# Side-chain swaps in a nanobody against a helix-turn-helix protein

A phenylalanine on a helix, with a methionine and a cysteine about a turn to either side, was the landmark of this site. The target was a DNA binding HTH domain-containing protein from Pseudomonadaceae, possibly just one domain of it, and the binder was a 118-residue nanobody. All structures and binding effects described here were computed, and none was measured.

Target sequence: MGLSSPNIEAAPAGQSLGEQMEAFEAQCLRAALRQHGGAINAVMEALQLPRRTLNEKMQRHGLVREEFVGRE

Starting nanobody: QVQLVESGGGLVQAGGSLRLSCAASGSTSGITSYGWYRQAPGKERELVAAISLRIDVTRYADSVKGRFTISRDNAKNTVYLQMNSLKPEDTAVYYCAAIDLDHDKIYWGQGTQVTVSS

Predicted starting complex, target first:
Amino acid sequence: MGLSSPNIEAAPAGQSLGEQMEAFEAQCLRAALRQHGGAINAVMEALQLPRRTLNEKMQRHGLVREEFVGRE
Amino acid sequence: QVQLVESGGGLVQAGGSLRLSCAASGSTSGITSYGWYRQAPGKERELVAAISLRIDVTRYADSVKGRFTISRDNAKNTVYLQMNSLKPEDTAVYYCAAIDLDHDKIYWGQGTQVTVSS
Repeated sequence: MGLSSPNIEAAPAGQSLGEQMEAFEAQCLRAALRQHGGAINAVMEALQLPRRTLNEKMQRHGLVREEFVGRE
Repeated sequence: QVQLVESGGGLVQAGGSLRLSCAASGSTSGITSYGWYRQAPGKERELVAAISLRIDVTRYADSVKGRFTISRDNAKNTVYLQMNSLKPEDTAVYYCAAIDLDHDKIYWGQGTQVTVSS
């Protein structure tokens, strides 16, 4: 009767769906930045993103343009 | 407004192959990547494979590397998942997703069932 809740089953360990999607986004951003040596206009075209959106995503993923400058 | 229609699911014996297709229609010009995800009974939906459209980036779950291949036909606005060496553990509903990074949106298909029998 007073069946204690079995709800304590933790979700399986591992990344949530949202975390997996964010990881792929970061991978794409990093690859584009690396491919274009940090040239923001080229990255914008490759990812089809306006500058504001690219900046917001770079900030969210901790990507700093200077890490990629000079890689060609 | 992107619509995604999956096809190619079904029942297959272990060791067999299936090819899933996802046809995209509507306002697809903003889509930057496609992915295949799956959800088995009692489990969370998980990434299976993803492909970027303008840079050469793909990503696979460790459990499917070497067996599954994601690909795209730009002329048909279609993404594929070739599934080889299928195992009973691959049984799930498979969902296509399209990602529009400009608006930070994810579009989902309705899913297609894949059942792998012993």

Numbering runs sequentially along each chain and follows no antibody scheme. In the starting model, that phenylalanine, target F24, lay against binder S33 in CDR1 and A50, V57 and R59 in CDR2. The nanobody framework met target L17, Q20 and M21, while CDR3 reached target M21, E25, P50 and K57. Each candidate was made from the running best, initially this starting design.

1. The T32N variant was compared with the running best, and its predicted binding was judged better. In CDR1, threonine and asparagine alike only grazed target L47, so the local contacts did not explain the gain. Elsewhere, binder R59 picked up packing against target A23, which may have contributed. T32N was carried forward.

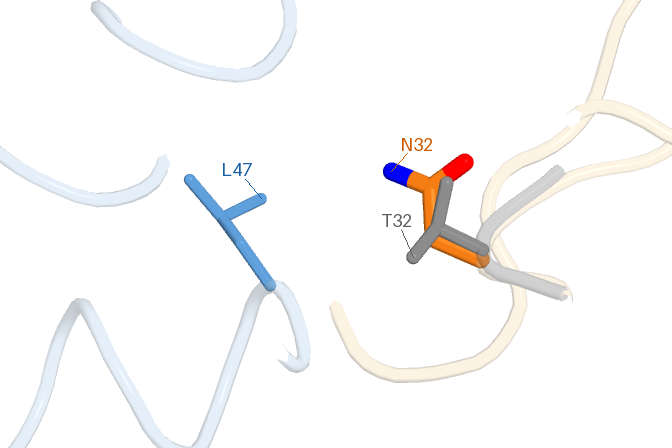
T32N beside target L47, with the old side chain in gray, the new one in orange and the target in blue. Here and below, any dashes link polar atoms that lie close in one sampled model; some don't hold up in repeat predictions, and the text doesn't count them.

2. Set against the running best, the R59S variant ranked lower for predicted binding. The CDR2 arginine had lain across target A23 and F24 and hydrogen-bonded to target Q27. Serine kept the F24 and Q27 contacts but lost A23. The pose also shifted, and the backbone hydrogen bond from binder L47 to target Q20 disappeared. Arginine's reach may have helped hold the nanobody in register, and it stayed.

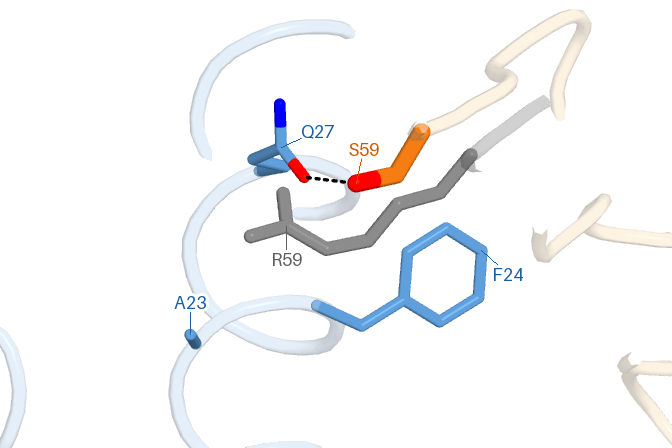
R59S with target A23, F24 and Q27.

3. In the L101G variant, predicted binding was far weaker than in the running best. The CDR3 leucine had rested against target E25, with a backbone hydrogen bond to target K57. With glycine, the nanobody could not be placed reliably. Removing the side chain probably both cost packing and loosened the loop, and leucine was retained.

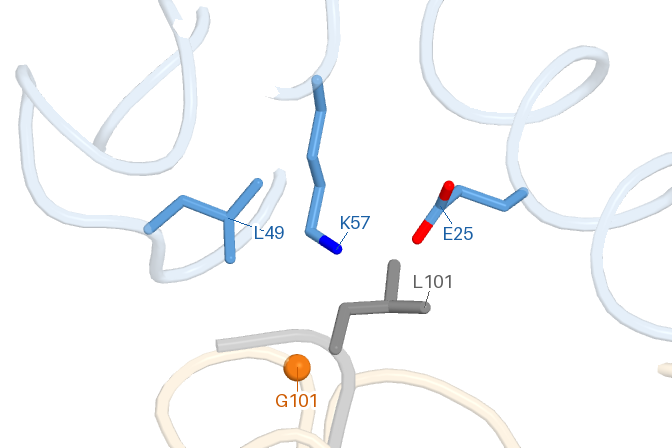
L101G laid onto the earlier design's pose, with target E25, L49 and K57.

4. The D102S variant was weighed against the running best, and its modelled binding was about equivalent. The CDR3 aspartate had touched target P50 and hydrogen-bonded to target T53. Serine bonded to the backbone of target Q48 instead, while binder I99 lost its packing against target M21. The new hydrogen bond may have offset the losses, and the negative charge seemed dispensable. The swap was not adopted.

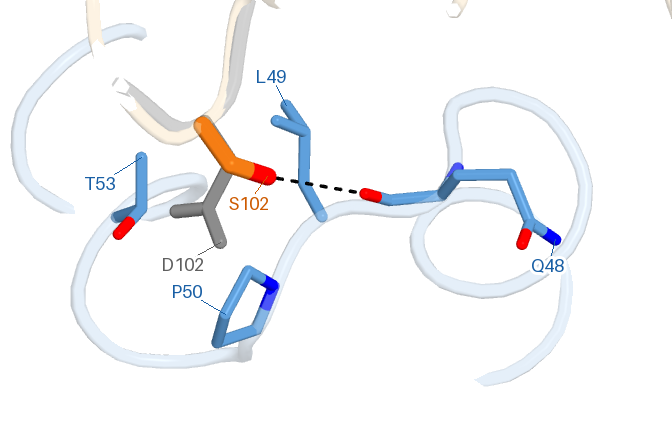
D102S with target Q48, L49, P50 and T53, the old binder laid onto the new pose.

5. Benchmarked against the running best, the R54M variant ranked lower for computed binding. The CDR2 arginine had spanned target A46 and Q48, where a helix gives way to a loop. Methionine held only A46, and binder Y37 came away from target M21. A long side chain with a polar tip probably suited this partly polar edge better, and arginine remained.

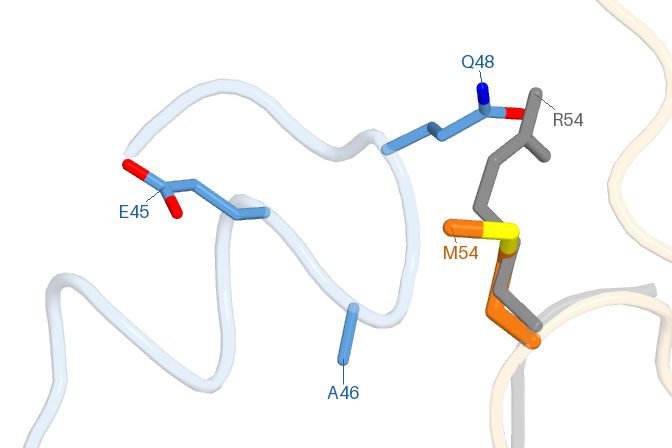
R54M near target E45, A46 and Q48.

6. The A50N variant was predicted to bind far more weakly than the running best. The alanine, at the start of CDR2, had sat directly against target F24, and the variant gave no trustworthy complex. Asparagine is larger and polar, so it plausibly crowded the ring while burying an amide with no partner. Alanine was kept.

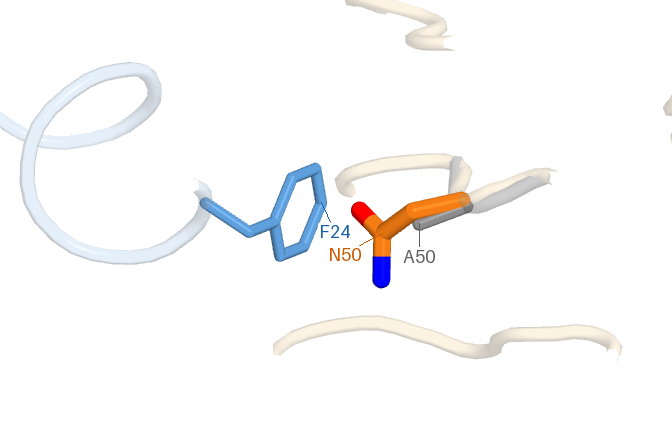
A50N superimposed on the earlier design's pose, beside target F24.

7. The R59K variant was assessed against the running best, and its predicted binding was judged far worse. Arginine's packing against target A23 and F24 and its hydrogen bond to target Q27 gave way to a model with no dependable placement. Positive charge alone was apparently insufficient. Lysine lacks the flat guanidinium group, which can lie against a surface while donating hydrogen bonds. The swap was dropped.

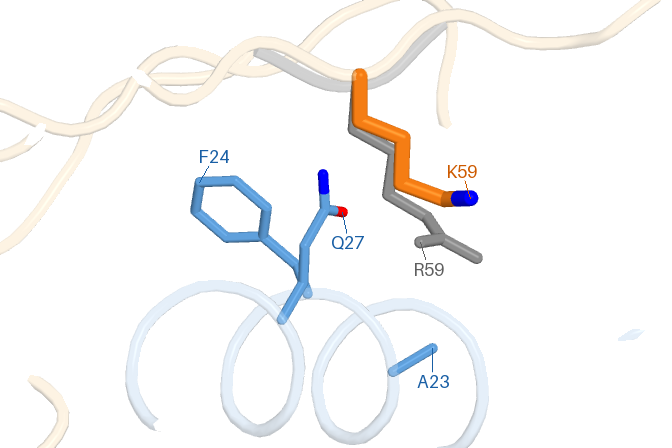
R59K laid onto the earlier design's pose, with target A23, F24 and Q27.

8. Next to the running best, the V57N variant ranked far lower for predicted binding. The CDR2 valine had nestled against target Q27 and C28, a helical turn beyond the phenylalanine. Asparagine left the docking uncertain, so no new contacts could be read. The two side chains are similar in size, which suggested that valine's nonpolar, branched shape was what mattered. Valine stayed.

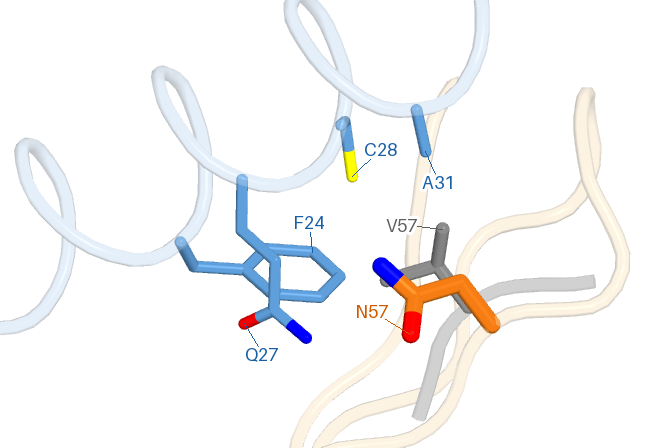
V57N superimposed on the earlier design's pose, with target F24, Q27, C28 and A31.

9. In the A50P variant, the modelled hold on the target was far weaker than in the running best. Alanine had packed against target F24, whereas proline produced no convincing arrangement of the two chains. Proline is nonpolar, so the fault it shared with asparagine may have been bulk, although it could also have distorted the binder's strand. It was not kept.

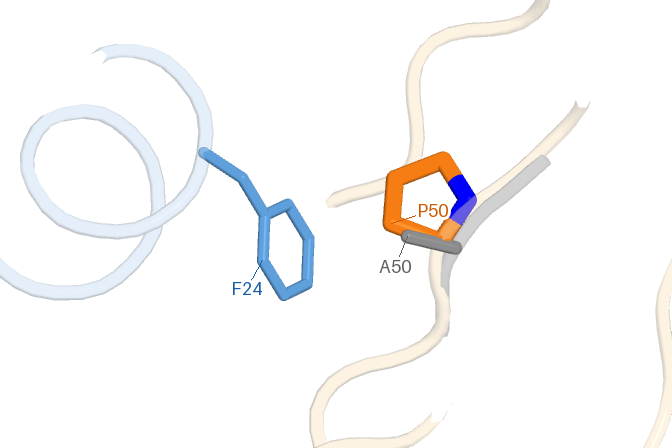
A50P laid onto the earlier design's pose, beside target F24.

10. The D102T variant was compared with the running best, and its computed binding was judged better. Threonine kept the CDR3 contact with target P50 but gave up the hydrogen bond to target T53. Binder W108 gained packing against target M21, while binder I55 lost target A32 and binder I99 lost target M21. Threonine's methyl group may have let it shed the charge and still cover the proline, as serine had not. D102T joined T32N in the running best.

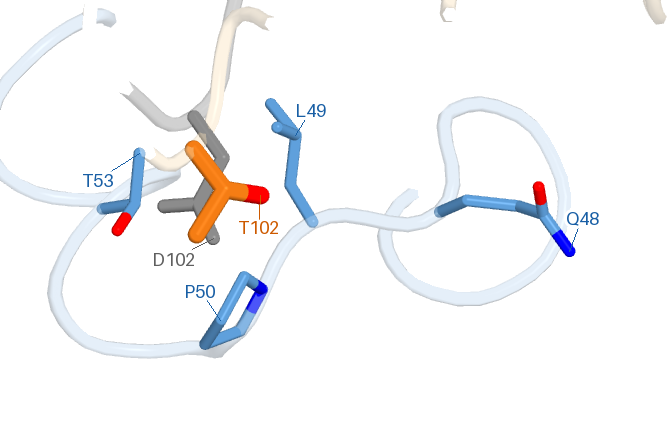
D102T with target Q48, L49, P50 and T53.

11. Benchmarked against the running best, the I51A variant ranked about equally for predicted binding. Both isoleucine and alanine at this CDR2 position made only glancing contact with target F24. Binder L101 gained packing against target L49, and binder V57 lost it against target F24. The side chain at 51 seemed to contribute little to the interface, and the running best was unchanged.

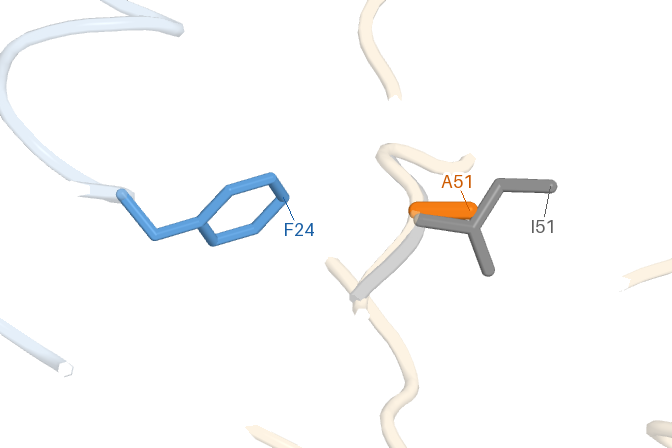
I51A near target F24.

12. In the I99V variant, predicted binding was stronger than in the running best. This CDR3 residue only brushed target M21 before and after. Elsewhere, binder R54 gained packing against target L47, and binder I55 against target A31 and A32. Binder S33 eased off target F24, and binder L101 lost its backbone hydrogen bond to target K57. The smaller residue may have helped indirectly, by letting CDR2 settle closer. I99V was carried forward with T32N + D102T.

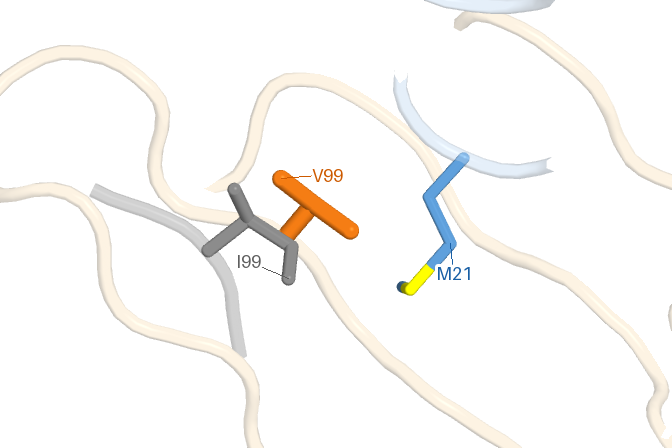
I99V near target M21.

13. The I55W variant was weighed against the running best, and its modelled binding was judged far worse. The CDR2 isoleucine had fitted among target C28, A31, A32 and L47, a nonpolar hollow between helices. No reliable binding mode emerged with tryptophan. Its rigid indole was probably too large for that space, and isoleucine was retained.

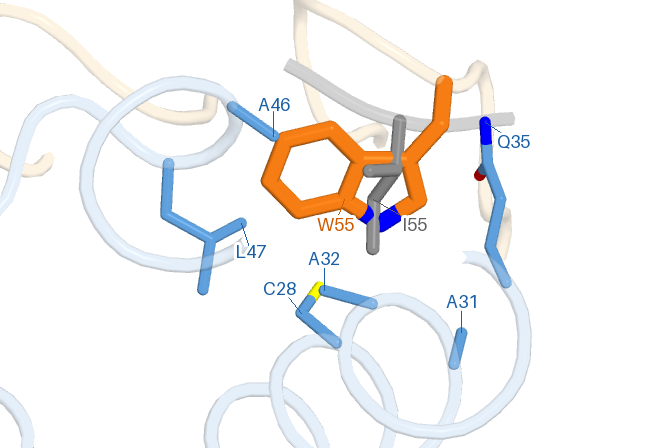
I55W laid onto the earlier design's pose, with target C28, A31, A32, Q35, A46 and L47.

14. Set against the running best, the S33M variant ranked far lower for predicted binding. The CDR1 serine had scarcely reached target F24, whereas methionine pressed against target F24 and C28. Hydrogen bonds appeared from binder N32 to the backbone of target Q48 and from the backbone of binder L101 to target K57. However, binder R54 lost target L47, and binder I55 exchanged target A31 for A46. The added bulk may have unseated CDR2 despite the new contacts. Serine stayed.

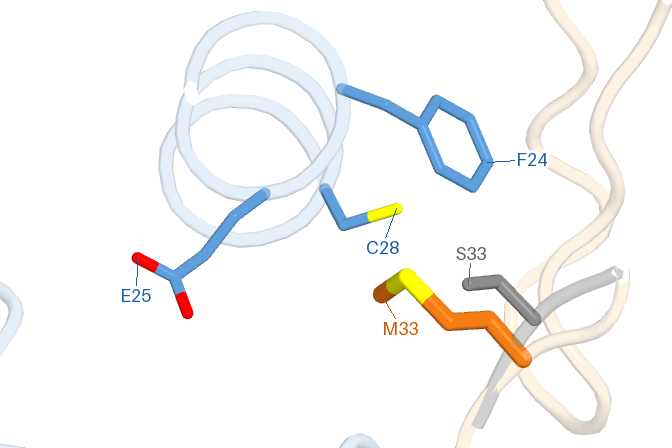
S33M with target F24, E25 and C28.

15. The D104N variant was expected to bind more weakly than the running best. The CDR3 aspartate had formed a salt bridge with target K57, which asparagine reduced to a neutral hydrogen bond. Binder L101 regained its backbone bond to the same lysine, apparently without making up the difference. With side-chain shape nearly unchanged, the lost charge was the likely cause. Aspartate was kept.

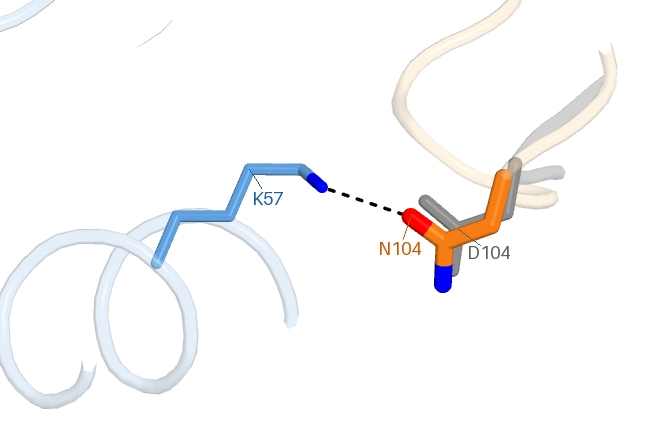
D104N beside target K57.

16. The I106R variant was assessed against the running best, and its predicted binding was judged far worse. The CDR3 isoleucine had leaned on target M21, but arginine found no lasting partner. The pose moved, and binder I55 lost target A31 and A32. Putting a charge against this nonpolar patch seemed to disturb the wider interface, and the swap was discarded.

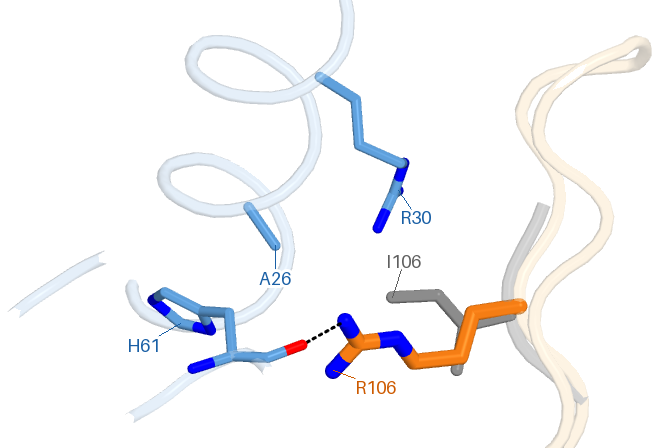
I106R with target A26, R30 and H61, the old binder laid onto the new pose.

17. Relative to the running best, the R59L variant ranked far lower for computed binding. Leucine still touched target F24, but lost target A23 and the hydrogen bond to target Q27. Binder R54 slid from target L47 to A46 and binder I55 lost target A31, although binder L101 recovered its backbone bond to target K57. Taken with serine and lysine, this suggested that the position needed arginine's reach and hydrogen bonding together. Arginine remained.

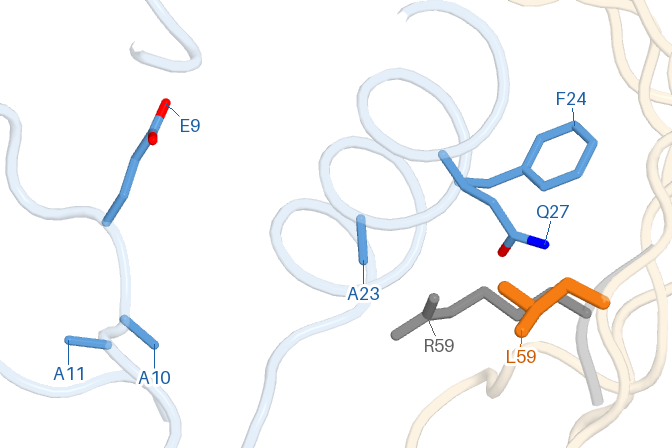
R59L with target residues including A23, F24 and Q27.

18. In the I106L variant, predicted binding was about as strong as in the running best. Leucine lay against target M21 as isoleucine had, and the other contacts held. In light of the arginine result, this CDR3 position appeared to need a nonpolar side chain while tolerating different branching. The running best kept isoleucine.

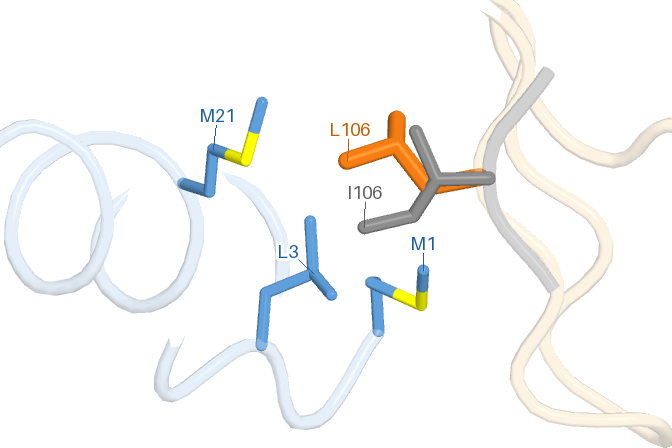
I106L with target M1, L3 and M21.

19. The S33K variant was compared with the running best, and its modelled binding was judged far worse. Serine had just skimmed target F24, and with lysine the complex could not be modelled with confidence. As with methionine, a long side chain probably lacked room at this CDR1 position, and burying a charge may have added to the cost. The swap was set aside.

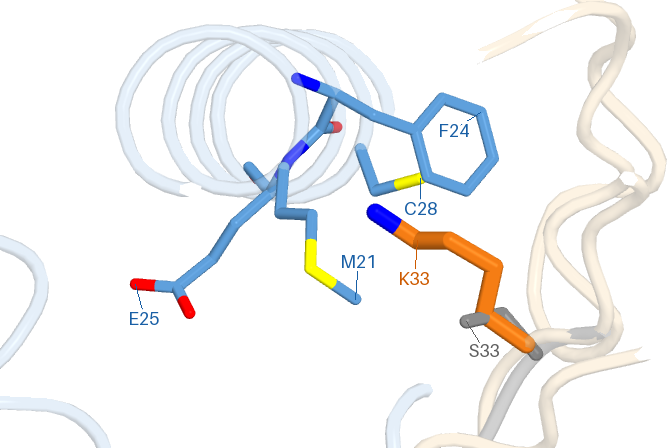
S33K laid onto the earlier design's pose, with target M21, F24, E25 and C28.

The best design overall was candidate 12, carrying T32N + I99V + D102T. It ranked far above the start for predicted binding, and its interface was modelled with confidence. In the final model, binder N32 hydrogen-bonded to the backbone of target L47, a contact not seen when that swap was first made.

Final nanobody: QVQLVESGGGLVQAGGSLRLSCAASGSTSGINSYGWYRQAPGKERELVAAISLRIDVTRYADSVKGRFTISRDNAKNTVYLQMNSLKPEDTAVYYCAAVDLTHDKIYWGQGTQVTVSS

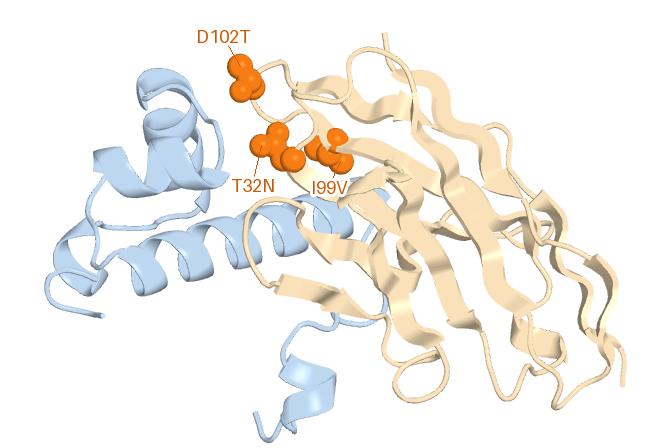
The whole final complex, with the target in pale blue, the binder in pale orange and the side chains that differ from the start as orange spheres.

For this target, the predictions favored a close fit around F24 and its neighbours. That meant small residues at binder 33 and 50, valine at binder 57, and arginine at binder 59 to span target A23, F24 and Q27. Isoleucine at binder 55 suited the hollow by target C28, and arginine at binder 54 suited the edge by target Q48. Framework residues Y37, R45, L47 and W108 of the binder covered the patch formed by target L17, Q20 and M21, though none was varied.

In CDR3, the predictions favored leucine at 101, threonine at 102 against target P50, a negative charge at 104 facing target K57, and isoleucine or leucine at 106 against target M21. Asparagine at binder 32 and valine at binder 99 were also preferred, possibly for indirect reasons. The changes they argued against were added bulk at binder 33, 50 or 55, polar or charged groups at the nonpolar contacts, glycine at binder 101, and replacements that preserved only part of what either CDR2 arginine supplied.